Client: The target is steroid delta-isomerase: MPNPEKMIAAVHAYIAAFDAGDPDAVAALYAENATCEDPIGTPQHHGREAIRAFYTESMKTGAKLKLEGPIRVAGDYAVFPFSVNLHYEGSDKRIDVIDTFKFDDNDHVIEMKAYWGQINMHGF

The starting nanobody, numbered sequentially like the target, is: QVQLVESGGGLVQAGGSLTLSCVASGRTSSIYHMGWFRQAPGKEREFVAAIMWGVDNTNYADSVKGRFTISRDDAKNTVYLQMNSLKPEETAVYYCAARKNYLLSRDEKGYDYWGQGTQVTVSS

A model of the two together, with the target as the first chain:
Amino acid sequence: MPNPEKMIAAVHAYIAAFDAGDPDAVAALYAENATCEDPIGTPQHHGREAIRAFYTESMKTGAKLKLEGPIRVAGDYAVFPFSVNLHYEGSDKRIDVIDTFKFDDNDHVIEMKAYWGQINMHGF
Amino acid sequence: QVQLVESGGGLVQAGGSLTLSCVASGRTSSIYHMGWFRQAPGKEREFVAAIMWGVDNTNYADSVKGRFTISRDDAKNTVYLQMNSLKPEETAVYYCAARKNYLLSRDEKGYDYWGQGTQVTVSS
């Protein structure tokens, strides 16, 4: 079973990595063979290298993440609400997101899913 | 890394319809959006429509809203632009473009890959 305190710490590290613009820090949270689906319904990124490439691209916008409520921990999952905030193409933009992180027994994220759609996008 | 090939251009009478296709090949797993731009003679290239892969998050230029429909076939790595009620001023070279970032962009500078274009001519 993954450690709940390490699961919570990983969520905070994820958010801090965006503050730092550091895709390597995000990739390090993931297991080698992890998957990332962001948003839900889009093709999954398989493996740490594809995941690193995804965050490298996403961080080019200068997006910052803000935790919007308590992190829920149940079993091997952490589930948390946050906002993506950025100034892009002349205006302030925001996306309201819920992520689920599933952890393995080594406290690495093995599966990530991000829940957001067009109705959650503001200023676009 | 990604190649985009447009097809379906041609001559059509005003008020008529035309469907453009764009097939993506190569490292397409990194693509979040595909879209269409157009460039009329003597004009700047302008945004027409875009769609996110895997989901139906769409965006349209105001001038085509209600007449044009963008759609996708994920299995074929293909995006379609259905153009109805065509006007002579919509005569242009239409370009397919692809974007690696999950944020939708209406700016041509936000697109990473481009096709060579397909001519659409709308006659009076």

Consultant: The structures and outcomes here all come from computed predictions of the interface, not from measurements of affinity.

Client: What does the replacement N57Q do?

Consultant: The binder's Asn57, in CDR2, rests against the target's Gln118. The design is predicted to bind better and becomes the reference, the best design so far, on which further replacements are made. Gln57 keeps that contact and also reaches target Gly117, probably thanks to its extra methylene group.

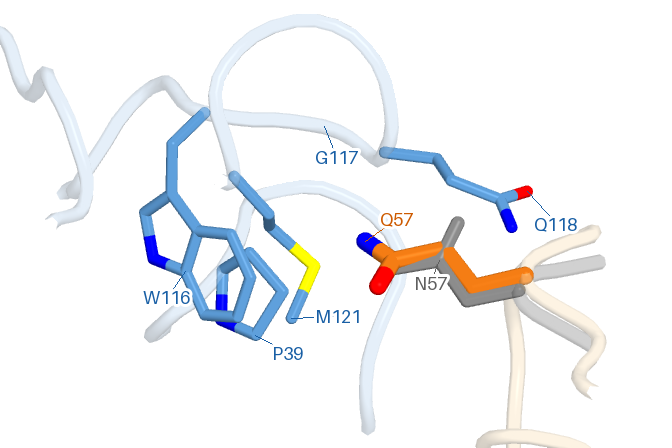
N57Q, with the old side chain in gray, the new one in orange, and target residues including Trp116, Gly117 and Gln118 in blue. Dashes in these pictures mark polar contacts in a single prediction; some don't hold up in repeat predictions, and the text doesn't count them.

Client: What about Y32K/R106K?

Consultant: In CDR1, Tyr32 hydrogen-bonds to the target's His45 and Asp38 backbone, and lies against those residues, Thr42 and Phe54. In CDR3, the backbone of Arg106 hydrogen-bonds to target Glu89. This design scores far below the reference. It has no reliable modelled placement, so its contacts are unknown. Losing the tyrosine's ring and hydroxyl is a plausible cause, but the two replacements cannot be separated.

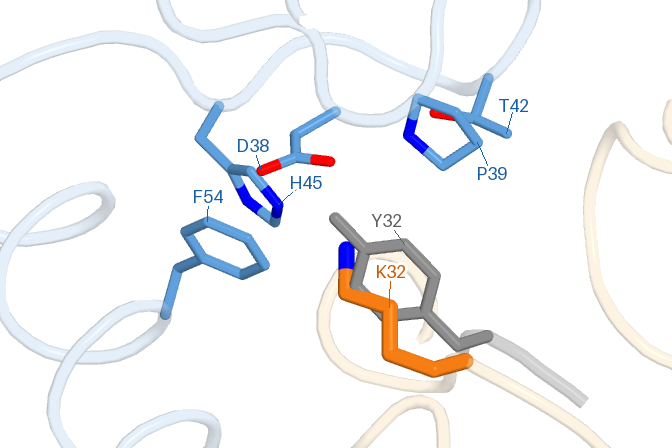
Y32K beside the target's Asp38, Thr42, His45 and Phe54.

Client: And Y32H/Q57S?

Consultant: This changes the same tyrosine, next to target Asp38 and His45, and the glutamine touching target Gly117 and Gln118. The pair is expected to reduce affinity greatly and is dropped. The binding geometry is uncertain. Histidine is aromatic but may not span tyrosine's hydrogen bonds, while serine lacks glutamine's reach; either could contribute.

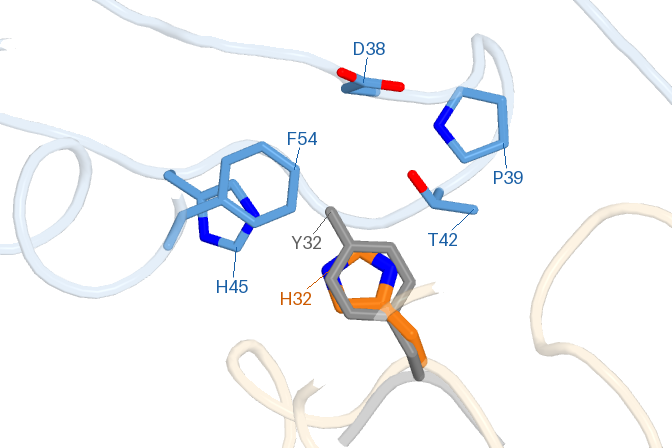
Y32H with target Asp38, Pro39, His45 and Phe54.

Client: How does N101M fare?

Consultant: Asn101, in CDR3, hydrogen-bonds to the backbone of target Glu57. Predicted binding is about unchanged, so the reference stays. Methionine gives up that bond and leans on target Thr61. Elsewhere, CDR3 gains contacts with target Ser58 and Tyr88, while CDR2 loses some packing. The gains and losses may cancel.

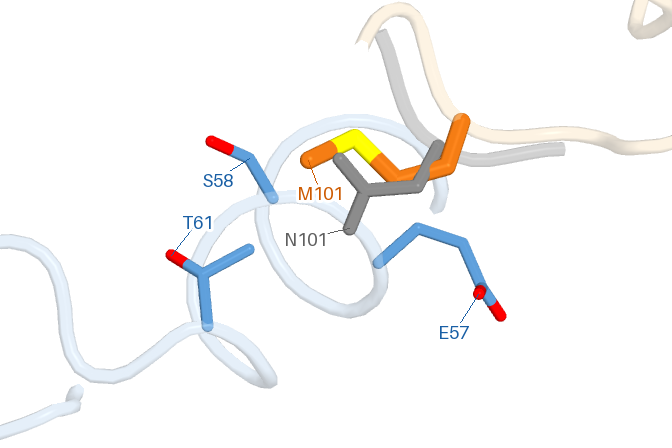
N101M near the target's Glu57, Ser58 and Thr61.

Client: What happens with Q57F/D107G?

Consultant: Binder Gln57 touches target Gly117 and Gln118, while Asp107, in CDR3, sits against the target's Glu89, another negative charge. Together the replacements are predicted to stabilize the complex, and both enter the reference. Phe57 adds target Trp116 to the earlier contacts, and Gly107 hydrogen-bonds to Glu89 through its backbone. Aromatic packing, relief of charge repulsion, or both could explain the gain.

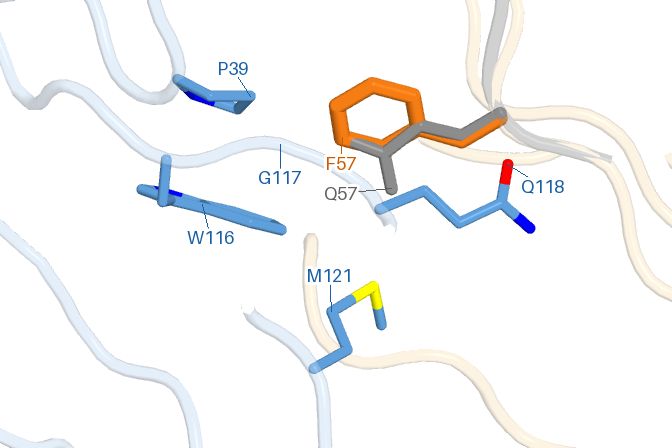
Q57F with target Trp116, Gly117, Gln118 and Met121.

Client: What does Y32D do?

Consultant: Binder Tyr32 still bonds to the target's Asp38 backbone and His45, and nestles against Thr42, His45 and Phe54. The design is predicted to bind far worse, and tyrosine stays. No dependable arrangement emerges, but this replacement isolates position 32. Aspartate probably cannot fill the ring's space, and it would bring a negative charge near target Asp38.

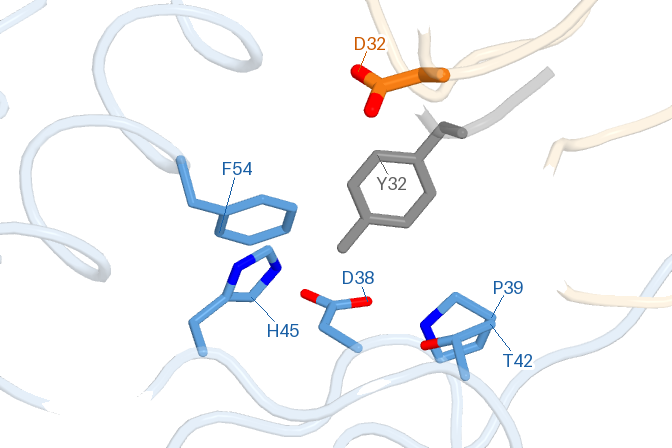
Y32D among the target's Asp38, Thr42, His45 and Phe54.

Client: How about V55Y/R99F?

Consultant: Val55, in CDR2, lies against the target loop at Gly41 and Thr42, and Arg99, in CDR3, hydrogen-bonds to target Tyr88. The design scores far below the reference and is set aside. Its position on the target is unresolved. Tyrosine might crowd the loop, and phenylalanine's side chain cannot supply arginine's hydrogen bond, but neither can be singled out.

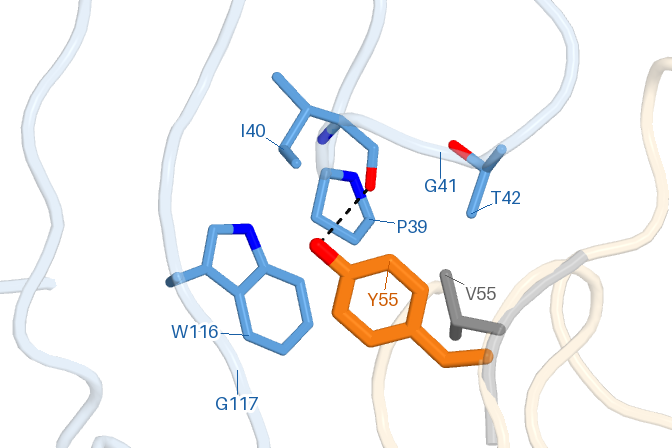
V55Y beside target Pro39, Ile40, Gly41 and Thr42.

Client: And L104T?

Consultant: Leu104, in CDR3, touches target Phe124. This replacement is expected to reduce affinity, so leucine remains. Thr104 still touches Phe124, and the contacts alone do not explain the result. A smaller, more polar side chain may be a poorer partner for the aromatic ring.

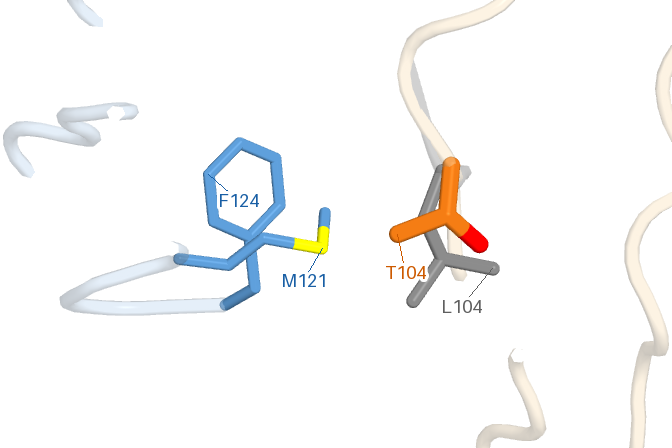
L104T with the target's Met121 and Phe124.

Client: What comes of Y32L/S105T?

Consultant: Binder Tyr32 occupies its site by target Asp38, His45 and Phe54, while Ser105, in CDR3, hydrogen-bonds to target Glu89. The pair is predicted to destabilize the complex severely and is not kept. There is no trustworthy structure to inspect. Leucine is hydrophobic but cannot make tyrosine's side-chain hydrogen bonds, which would fit the other results at position 32. Threonine's added methyl could also matter.

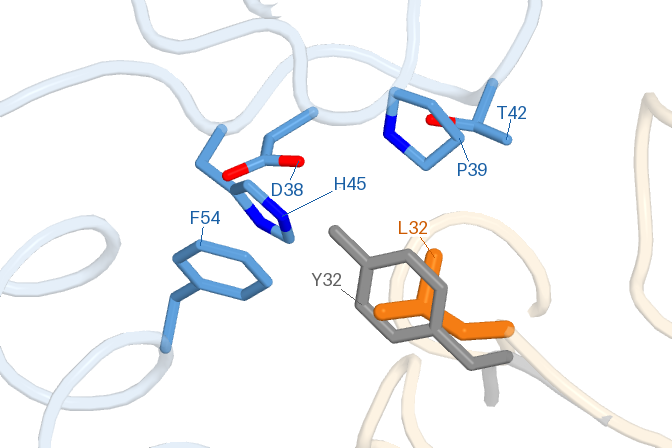
Y32L near target Asp38, Thr42, His45 and Phe54.

Client: What is the prediction for N59P?

Consultant: Asn59, in CDR2, only grazes target Phe124. The design is predicted to bind much worse, leaving the reference in place. Pro59 makes no consistent target contact. Binder Tyr32 and Val55 lose target Thr42, and binder Phe57 trades target Trp116 for Met121, although binder Tyr102 gains a bond to target Ser58. Proline restricts the backbone and removes its amide hydrogen, so it may distort the support for CDR2.

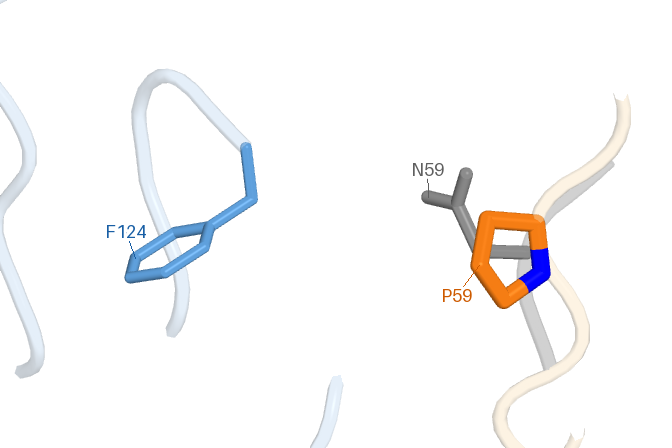
N59P and the target's Phe124.

Client: How does V55D compare?

Consultant: Binder Val55 sits against target Gly41 and Thr42. Aspartate here is expected to reduce affinity sharply, so valine is retained. Asp55 has no lasting contact with the target. Binder Leu104 also loses target Phe124, while the bond from binder Tyr102 to target Ser58 appears again. The likely problem is that a charged group prefers water to the close packing that suits valine.

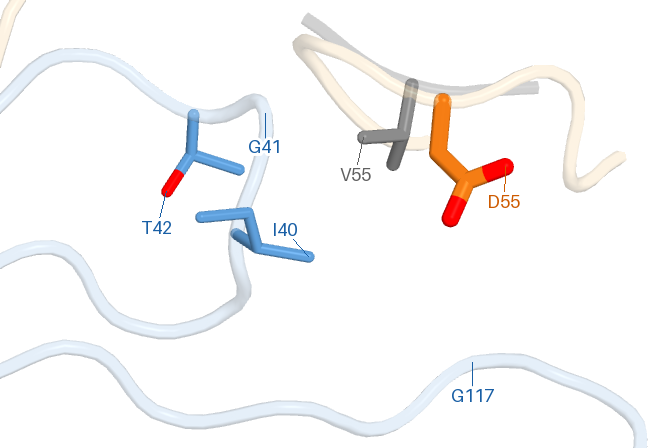
V55D alongside target Ile40, Gly41 and Thr42.

Client: What about L103V?

Consultant: Leu103, in CDR3, contacts a largely hydrophobic target patch of Thr61, Leu86, Ile95 and Phe124. The design scores above the reference and takes its place. Val103 exchanges Ile95 for target Tyr88 and keeps the rest. Neighbouring Tyr102 now reaches Ile95 and hydrogen-bonds to target Ser58, while binder Leu104 leaves Phe124. The shorter side chain may let the loop settle more snugly.

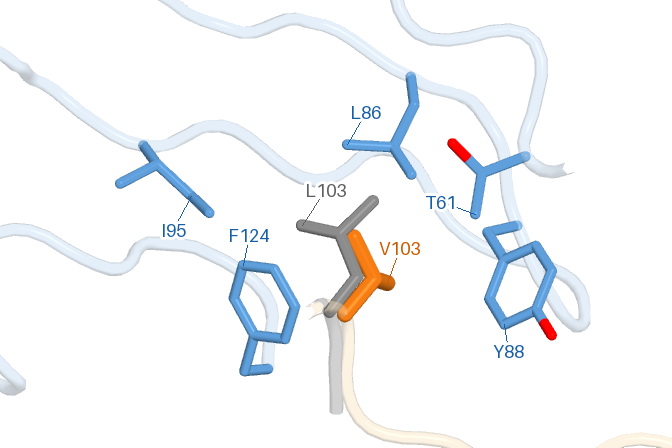
L103V among the target's Thr61, Leu86, Tyr88, Ile95 and Phe124.

Client: And Y102Q?

Consultant: Binder Tyr102 lies against target Phe54, Ser58, Ile95 and Trp116, with that hydrogen bond to Ser58. The design scores about level with the reference, which keeps tyrosine. Gln102 preserves the bond and still touches Phe54 and Trp116, but not Ile95. Binder Trp53 and Val103 lose some packing, while Leu104 and Gly107 regain contacts. A long polar side chain apparently can do much of the ring's job here.

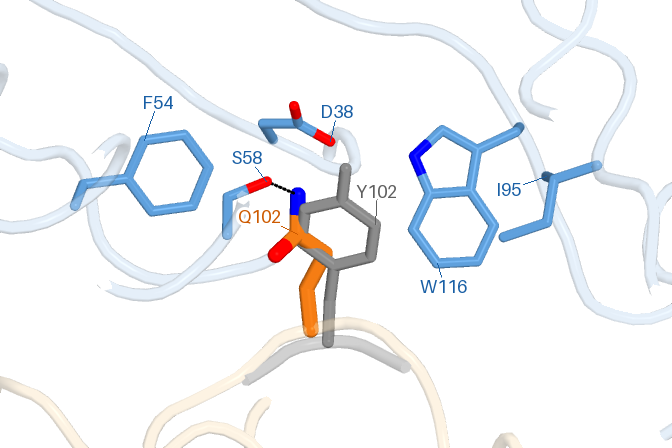
Y102Q with target Phe54, Ser58, Ile95 and Trp116.

Client: What does S105L do?

Consultant: Binder Ser105 hydrogen-bonds to target Glu89. Leucine is predicted to destabilize the complex substantially and is not carried forward. It lies against target Tyr88 and Glu89 without that bond, and binder Arg99 and Val103 both lose their contacts with Tyr88. The new packing probably cannot repay the missing hydroxyl and the disturbed neighbours.

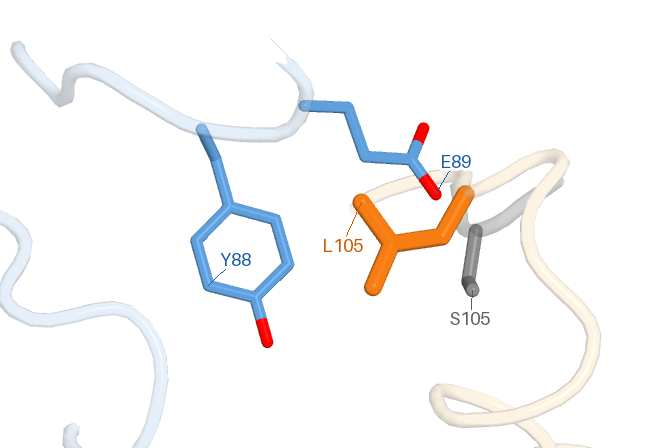
S105L beside the target's Tyr88 and Glu89.

Client: How does S105W fare?

Consultant: It replaces the same serine, the partner of target Glu89. This design is predicted to bind far worse, and the reference stands. Like leucine, tryptophan touches target Tyr88 and Glu89, while the serine's bond and the Tyr88 contacts of binder Arg99 and Val103 disappear. Binder Trp53 also loses target Pro43. Aliphatic and aromatic bulk behave alike, suggesting that this site suits a small hydrogen-bond donor.

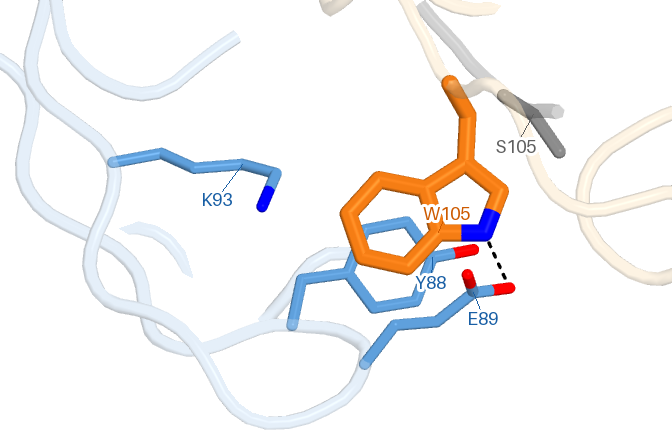
S105W with target Tyr88, Glu89 and Lys93.

Client: Which design is best overall?

Consultant: The one carrying N57F/L103V/D107G relative to the start, with position 57 changed by way of glutamine. It is predicted to bind far better than the starting nanobody, and its interface is modelled with confidence.

Its sequence is: QVQLVESGGGLVQAGGSLTLSCVASGRTSSIYHMGWFRQAPGKEREFVAAIMWGVDFTNYADSVKGRFTISRDDAKNTVYLQMNSLKPEETAVYYCAARKNYVLSRGEKGYDYWGQGTQVTVSS

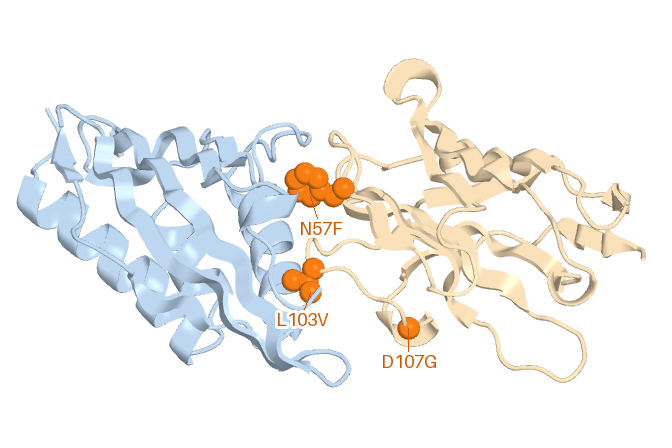
The whole final complex, with the target in pale blue, the binder in pale orange and the side chains that differ from the start as orange spheres.

Client: So what does this target want from a binder?

Consultant: In CDR1, the predictions favor tyrosine at 32, combining ring packing with hydrogen bonds to the target's Asp38 backbone and His45. Every design lacking it scores far lower, although only aspartate appears there as a lone replacement.

In CDR2, they favor a compact nonpolar residue at 55, against target Gly41 and Thr42, and a side chain at 57 that reaches beyond target Gln118 toward Gly117 and Trp116. Phenylalanine does this, though its benefit cannot be separated from removing the binder's negative charge at 107, near target Glu89.

In CDR3, they favor valine over leucine at 103 on the hydrophobic patch, leucine over threonine at 104, and a small donor such as serine at 105 for target Glu89. The best design also retains Arg99's hydrogen bond to target Tyr88 and Lys100's salt bridge to target Glu57, whose individual contributions are unknown. Positions 101 and 102 tolerate methionine and glutamine, respectively.

The predictions argue against aspartate at binder positions 32 or 55, bulky hydrophobic side chains at 105, and proline at 59, where a residue with little target contact may still shape the loop that makes the contacts.